# Mutating an antibody Fv against a YlbF family regulator

The target is a YlbF family regulator from Oscillospiraceae, possibly one domain of it. The site is mostly helical, with many acidic side chains and a hydrophobic patch beside a short loop.

Target sequence: MSDYIDILLTALEDELFPSLGKDYFLSLQQANDALTALSATLTDQQRALLDSYEDASAAAGSAYQDAYARRAFLLAREVYR

Starting Fv: VH: QVQLVQSGAEVKKPGASVKVSCKASGYTLTNYYLSWVRQAPGQGLEWMGWIDPRRGTTNYAQKLQGRVTMTTDTSTSTAYMELRSLRSDDTAVYYCARSERNSPFLTSLWGRGTLVTVSS VL: DIQMTQSPSSVSASVGDRVTITCRASQGIRDYLAWYQQKPGKAPKLLIYAAFLLQSGVPSRFSGSGSGTDFTLTISSLQPEDFATYYCQQLYGRSWTFGGGTKVEIK

A model of the two together, with the target as the first chain:
């Protein structure tokens, strides 16, 4: 179930993805390649730990992004009352 | 192990519905977009839609609007695609695929596909 | 939905040949394009993302170029394992549409 701000956050993502530039994508590739190279050196146990770290990190990142955007919307509403 | 595990093959009659499942194993379902893609025998890939499990929002291919519903159950880490009012041209292999939230063109994790056959 | 027109629909080639596949978008999509390889009975495999970035583990004989509406996948020296069908996909809009595919076959 989505609340009103979740709808706004989805619309924000639609605007954000098309606005990204090549510097962002090159940085993304660099991170992705480094992660792949690291993973190739690991035991199965270490790889499972890395997967768990990546998963938790992604969850924390998403939560931070949502909180940041939600506060930005609320601040903008307060500023332009 | 990070993988997408899909339900088994289905045989349906025209006019029926089918609901294909896709279980996210080894990762948190709500961290990523999930796409559904189908491929009729001898044909190309057809994008059906995506779901954002975190927000519960969806977007469907225009041609399928009104016949398809994509849902998730976070308690079982499973996504579902339901296609209603089946026709013979809905016969296809149905794939689920995971896309990065901050980089949707990174779609490197795919299920192995579910064959749905619609025959009278 | 943004339409992707992929050409050619098939190509016959020999091992060692240079193969070029194109996609055209019905509107500008910047660099928001991915290329996939698919072998019979298998799920698609990501080759290229962001139009030109090689996915990890994909051989360097694959390259992508283009931006905006016109995109190219190049296989510089075709290998036996490269006989497959190739698809582009745009992910710029809310719909993430595929091109029609290009089958690369043994001459």
């Amino acid at each position: 179930m989505s609340d009103y701000i979740d709808i706004l956050l989805t619309a924000l993502e639609d605007e954000l993805f098309p606005s990204l530039g090549k510097d962002y994508f090159l940085s993304l590739q660099q991170a992705n390649d480094a992660l792949t190279a690291l993973s190739a050196t690991l035991t199965d146990q270490q790889r499972a730990l890395l997967d768990s770290y990546e998963d938790a990190s992604a969850a924390a990142g998403s939560a931070y992004q949502d909180a940041y955007a939600r506060r930005a919307f609320l601040l903008a509403r307060e500023v332009y009352r | 192990q990070v993988q997408l595990v899909q339900s088994g093959a289905e045989v349906k009659k025209p006019g029926a519905s089918v609901k294909v499942s896709c279980k996210a194993s080894g990762y948190t379902l709500t961290n990523y977009y999930l796409s559904w893609v189908r491929q009729a025998p001898g044909q190309g890939l057809e994008w059906m839609g995506w779901i954002d499990p975190r927000r519960g929002t969806t977007n469907y291919a225009q041609k399928l609007q009104g016949r398809v519903t994509m849902t998730t159950d976070t308690s079982t880490s499973t996504a579902y695609m339901e296609l209603r009012s089946l026709r013979s041209d809905d016969t296809a292999v149905y794939y689920c695929a995971r896309s990065e939230r901050n980089s949707p063109f990174l779609t490197s994790l795919w299920g192995r596909g579910t064959l749905v056959t619609v025959s009278s | 939905d943004i339409q992707m027109t992929q050409s050619p629909s098939s190509v016959s080639a020999s091992v060692g040949d240079r193969v070029t596949i194109t996609c055209r978008a019905s509107q500008g999509i910047r660099d928001y394009l991915a290329w996939y390889q698919q072998k019979p009975g298998k799920a698609p495999k990501l080759l290229i993302y962001a139009a030109f970035l090689l996915q990890s583990g994909v051989p360097s004989r694959f390259s992508g170029s283009g931006s905006g509406t016109d995109f190219t996948l190049t296989i510089s020296s075709l290998q036996p394992e490269d006989f497959a069908t190739y698809y582009c996909q745009q992910l710029y809009g809310r719909s993430w549409t595929f091109g029609g595919g290009t089958k690369v076959e043994i001459k």

All structures are computed rather than measured, and each change in binding reflects how a structure prediction model rates the interface. Binder residues are labelled heavy or light and numbered sequentially along each chain, not by an antibody scheme. Each trial modifies the template, the best design so far, and is compared with it.

## Trial 1

Heavy Phe105→Gly, in CDR-H3, is predicted to be neutral. The ring's contact with target Phe25 disappears, while light Leu53 picks up target Leu26. The ring appears dispensable, but the template stays unchanged.

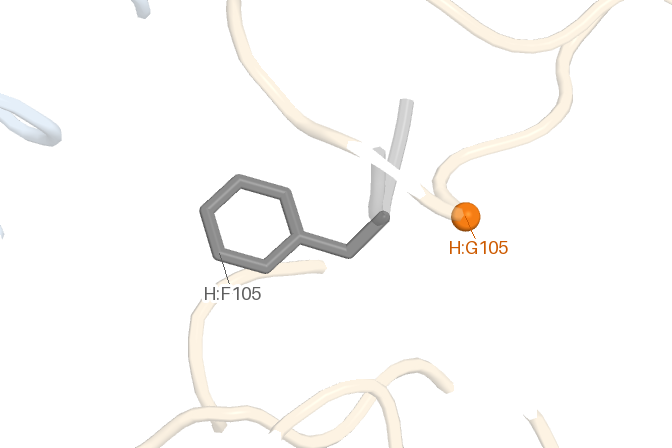
Heavy Phe105→Gly, with the old binder overlaid on the new pose, the old side chain gray and the new orange; target residues, blue in close-ups, are too distant to appear. The close-ups each come from a single predicted structure, whose polar contacts are dashed; the text follows the consensus of the predictions, so the two can differ.

## Trial 2

Heavy Tyr27→Phe + heavy Leu106→Ala, in CDR-H1 and CDR-H3, is computed to be unfavorable. In the template, the tyrosine grazes target Asp55 and the leucine rests on target Leu28. Lost hydrophobic contact is a plausible cost, but the variant cannot be placed reliably and neither mutation is isolated.

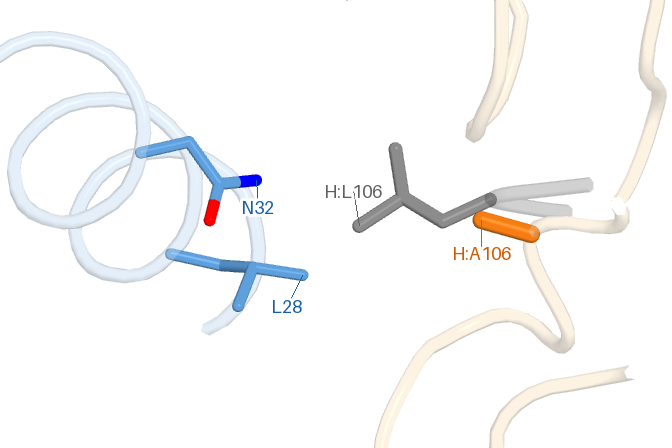
Heavy Leu106→Ala with target Leu28 and Asn32.

## Trial 3

The calculation strongly disfavors heavy Asp52→Thr + heavy Ser103→Thr + heavy Pro104→Leu + light Arg94→Pro. Beforehand, heavy Asp52 lies near target Glu13, heavy Ser103 skims target Leu28, and heavy Pro104 sits against target Phe17. In CDR-L3, light Arg94 forms a salt bridge with target Asp14, which proline cannot reproduce. The new pose is too uncertain to show which change matters.

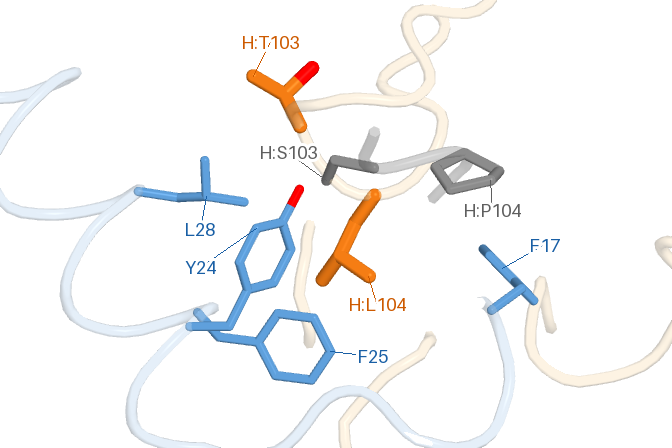
Heavy Pro104→Leu + heavy Ser103→Thr with target Phe17, Tyr24, Phe25 and Leu28.

## Trial 4

Heavy Asn31→Met + light Tyr92→Trp is predicted to be severely damaging. The CDR-H1 asparagine hydrogen-bonds to both backbone and side chain of target Asp55 and lies against target Ala58 and Ala59. The CDR-L3 tyrosine contacts target Pro18. Methionine lacks the amide for those bonds and tryptophan needs more room, so either could be responsible; no dependable pose settles it.

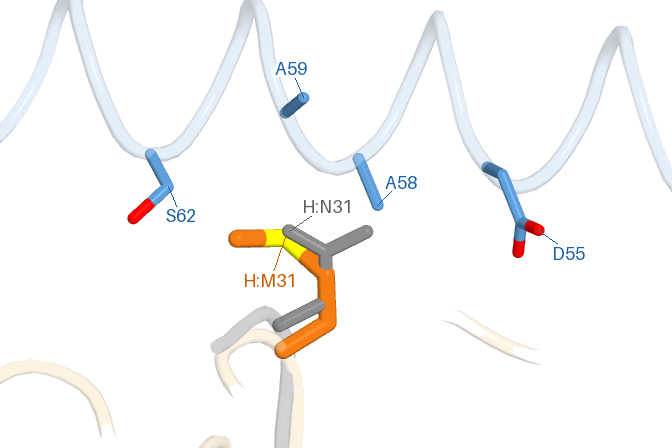
Heavy Asn31→Met with target Asp55, Ala58, Ala59 and Ser62.

## Trial 5

For heavy Ser103→Tyr, the predicted effect is negative. This CDR-H3 serine only brushes target Leu28. A large ring may crowd the loop against the hydrophobic patch, although the variant's placement is uncertain.

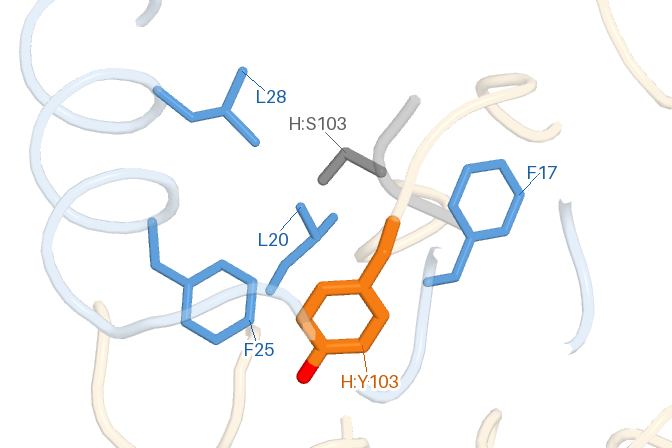
Heavy Ser103→Tyr with target Phe17, Leu20, Phe25 and Leu28.

## Trial 6

Light Leu53→Tyr, in CDR-L2, is predicted to be deleterious. Tyrosine keeps leucine's contacts with target Phe25 and Gln29 and adds target Leu26. However, light Arg30 loses its hydrogen bond to the target Leu20 backbone, and light Phe52 leaves target Lys22. The extra bulk may unsettle these neighbors.

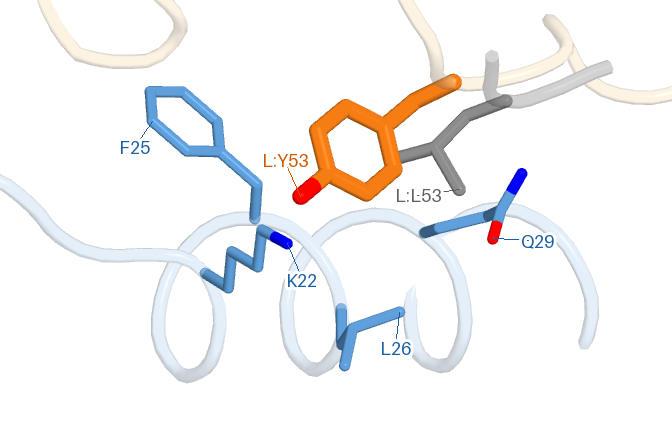
Light Leu53→Tyr with target Lys22, Phe25, Leu26 and Gln29.

## Trial 7

Heavy Arg54→Lys, in CDR-H2, is predicted to be beneficial and enters the template. Both side chains form a salt bridge with target Asp66. Where arginine simply leans on target Ser62, lysine hydrogen-bonds to its backbone and side chain. The compact amine seems to suit this spot in the present loop.

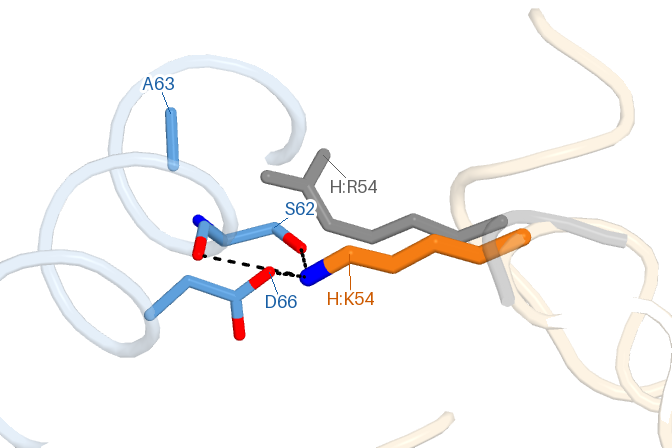
Heavy Arg54→Lys with target Ser62, Ala63 and Asp66.

## Trial 8

Heavy Asp52→Asn + heavy Pro104→Leu + light Arg30→Lys + light Phe52→Leu is predicted to be tolerated, without displacing the template. Asparagine removes a negative charge near target Glu13 and hydrogen-bonds to target Asp14, which heavy Tyr33, Trp50 and Thr57 also engage. Heavy Leu104 meets target Phe25, whereas proline met target Phe17. Light Lys30 keeps the bond to the target backbone at Pro18 but not at Leu20, and light Leu52 loses target Lys22. Gains and losses may cancel.

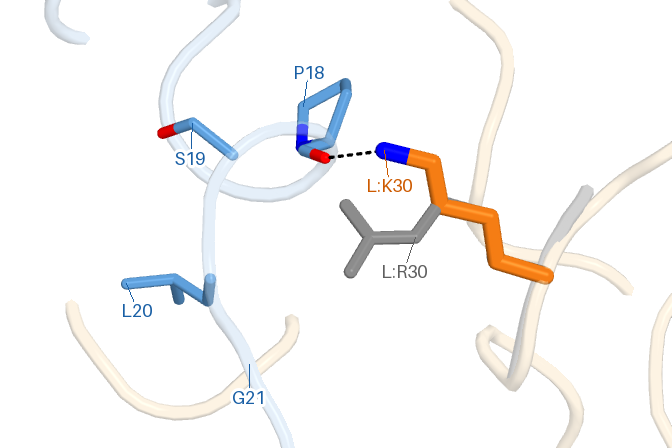
Light Arg30→Lys with target Pro18, Ser19, Leu20 and Gly21.

## Trial 9

Alone, heavy Pro104→Leu is computed to be highly unfavorable. Its contact again moves from target Phe17 to Phe25, while heavy Phe105 loses target Phe25 and heavy Leu106 loses target Leu28. Proline's rigid ring probably shapes CDR-H3 for this patch. The accompanying mutations in trial 8 apparently offset its removal.

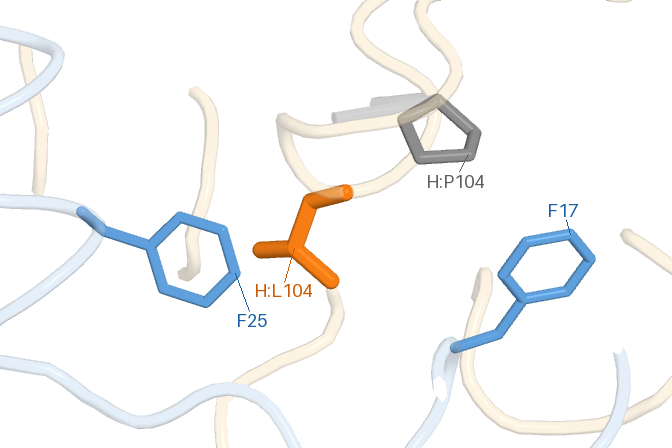
Heavy Pro104→Leu with target Phe17 and Phe25.

## Trial 10

The predicted effect of heavy Asp52→Arg + heavy Arg101→Lys + heavy Asn102→Leu + light Arg30→Asn is negligible, so the template stands. Heavy Arg52 gains a salt bridge to target Glu13, while heavy Lys101 gives that bridge up and settles against target Ala58. Heavy Leu102 retains the hydrogen bond to target Tyr24, which uses the binder's backbone. The shorter light Asn30 loses both bonds to the target backbone, possibly cancelling any benefit from relieved charge repulsion.

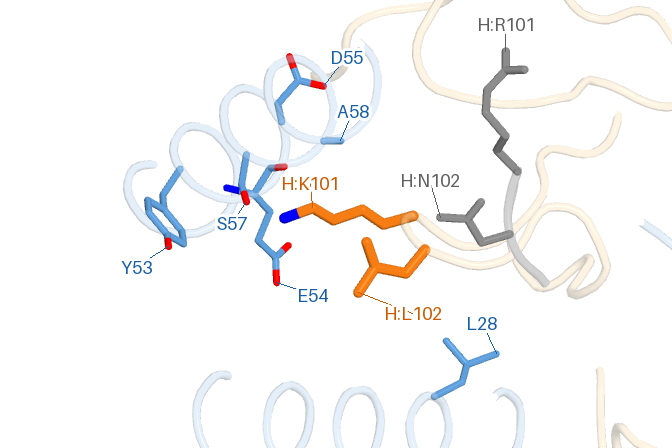
Heavy Asn102→Leu + heavy Arg101→Lys, with the old binder overlaid on the new pose, near target Leu28, Tyr53, Glu54, Asp55, Ser57 and Ala58.

## Trial 11

Light Ala50→Tyr, in CDR-L2, is favored by the calculation and carried forward. Alanine contacts only target Phe25; tyrosine also lies along target Lys22 and hydrogen-bonds to its backbone. Elsewhere, light Gln55 gains a bond to target Asn32 and heavy Thr57 meets target Thr10, while light Tyr32 loses a bond to target Pro18. The ring's longer reach plausibly explains the gain.

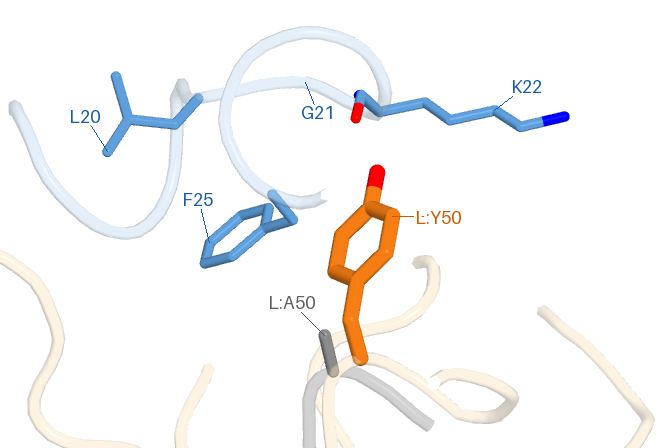
Light Ala50→Tyr with target Leu20, Gly21, Lys22 and Phe25.

## Trial 12

Heavy Tyr32→Arg + heavy Asp52→Asn + heavy Lys54→Arg + heavy Phe105→Gly is predicted to be advantageous, and all four join the template. Heavy Asn52 replaces a like-charge encounter with hydrogen bonds to target Glu13 and Asp14, and heavy Tyr33, Trp50 and Thr57 again gather around the latter. The restored heavy Arg54 bridges to target Glu13 as well as Asp66.

Heavy Arg32 and Gly105 make no lasting target contact, so the phenylalanine's packing on target Phe17 and Phe25 is gone. Heavy Arg101 also loses target Glu13, and heavy Leu106 loses target Leu28. Better pairing of CDR-H2 with the acids is a likely explanation, though no single mutation can be credited.

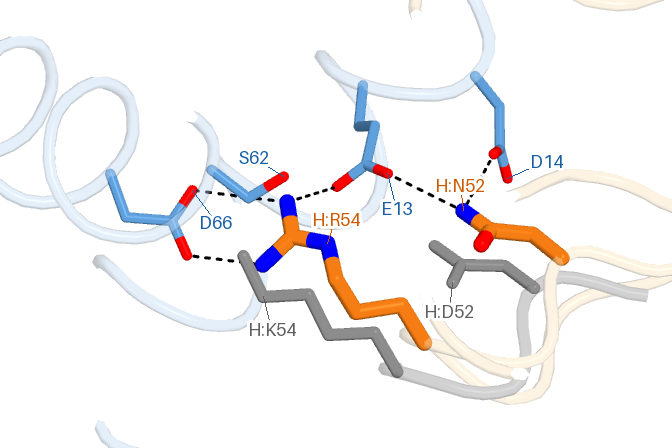
Heavy Lys54→Arg + heavy Asp52→Asn with target Glu13, Asp14, Ser62 and Asp66.

## Trial 13

Heavy Trp50→Asn + heavy Arg54→Asn + heavy Arg101→Leu + light Tyr32→Ile is disfavored by the calculation. The heavy mutations remove, respectively, packing on target Asp14, salt bridges to target Glu13 and Asp66, and a bond to the target Ser57 backbone. In CDR-L1, light Ile32 preserves the hydrophobic contacts but cannot bond to the backbone of target Phe17, Pro18 and Leu20. New salt bridges, from heavy Arg32 to target Asp55 and light Arg94 to target Asp14, apparently fail to compensate.

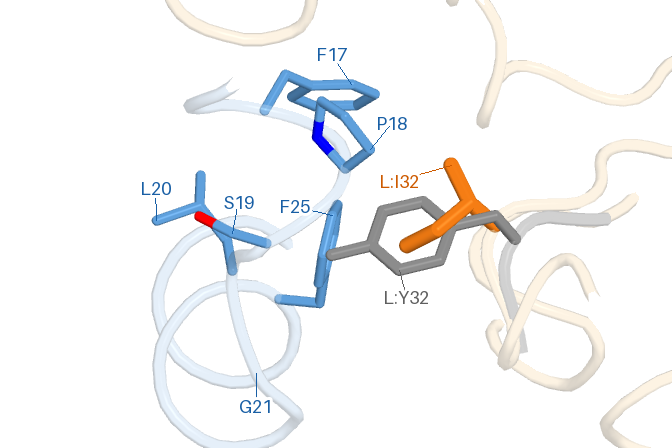
Light Tyr32→Ile with target Phe17, Pro18, Leu20 and Phe25.

## Trial 14

Light Tyr32→Leu + light Tyr50→Ile is predicted to be neutral and is not kept. Both positions lose their hydrogen bonds to the target backbone but still touch target Phe25. Heavy Leu106 and light Leu91 take up contact with target Phe17, suggesting that hydrophobic repacking can stand in for the tyrosines.

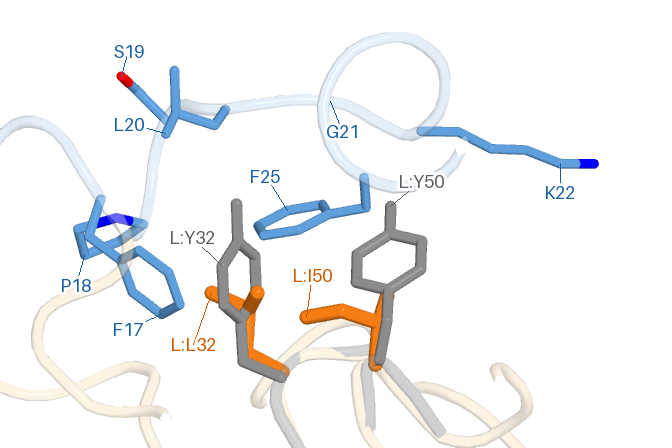
Light Tyr32→Leu + light Tyr50→Ile with target Phe17, Pro18, Leu20, Lys22 and Phe25.

## Trial 15

For heavy Glu100→Gln + light Tyr50→Ala, the predicted effect is positive, and both are kept. The CDR-H3 glutamate has no stable target partner, whereas glutamine hydrogen-bonds to target Asn32 and removes a negative charge near an acidic target. Light Ala50 retains target Phe25 but gives up target Lys22. Since trial 11 favors tyrosine over alanine, glutamine is the likelier source of the gain, though it is not tested alone.

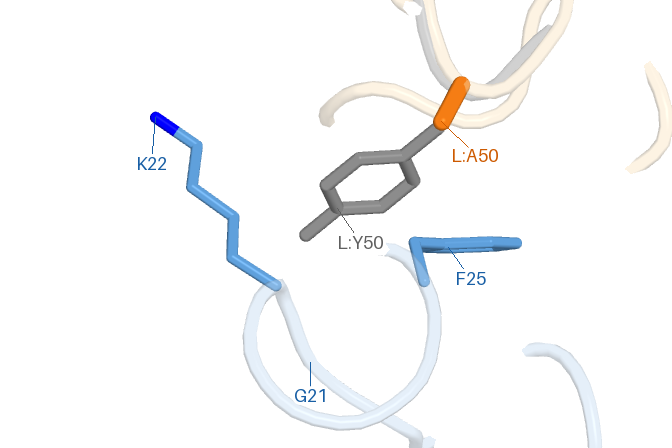
Light Tyr50→Ala with target Gly21, Lys22 and Phe25.

## The resulting design

Trial 15 gives the best design, with a confidently modelled interface and far better predicted binding than the start. Its net mutations are heavy Tyr32→Arg + heavy Asp52→Asn + heavy Glu100→Gln + heavy Phe105→Gly.

Final Fv: VH: QVQLVQSGAEVKKPGASVKVSCKASGYTLTNRYLSWVRQAPGQGLEWMGWINPRRGTTNYAQKLQGRVTMTTDTSTSTAYMELRSLRSDDTAVYYCARSQRNSPGLTSLWGRGTLVTVSS VL: DIQMTQSPSSVSASVGDRVTITCRASQGIRDYLAWYQQKPGKAPKLLIYAAFLLQSGVPSRFSGSGSGTDFTLTISSLQPEDFATYYCQQLYGRSWTFGGGTKVEIK

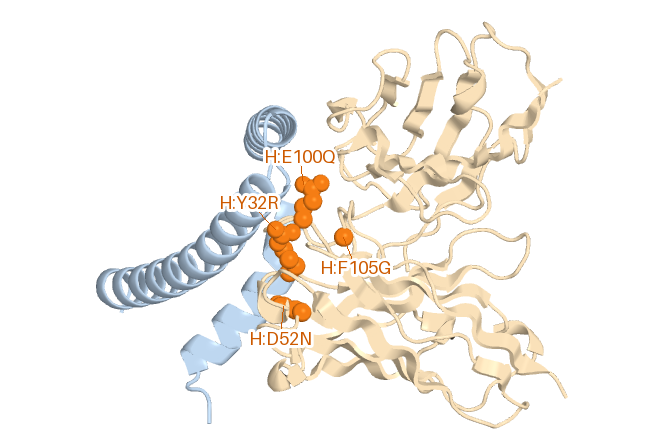
The final complex, with the target pale blue, the binder pale orange and side chains that differ from the start as orange spheres.

## What this target wants

Around target Glu13, Asp14 and Asp66, the predictions favor positive charges at heavy 54 and 55, supported by neutral hydrogen-bonding groups at heavy 33, 52 and 57. The favored combinations replace acids with amides at heavy 52 and 100. Small polar residues at heavy 28 and 31 hold target Asp55.

At target Phe17 and Phe25, they favor proline at heavy 104, a small residue at heavy 103 and leucine at light 53, while heavy 105 needs no side chain. Light Arg30 and Tyr32 reach the adjoining target backbone, though both are replaceable in some combinations. Tyrosine at light 50 is favored alone but is not essential.

The predictions argue against tyrosine at heavy 103 or light 53, an uncompensated leucine at heavy 104, and combinations that strip polar partners from the target's acids without adequate replacement.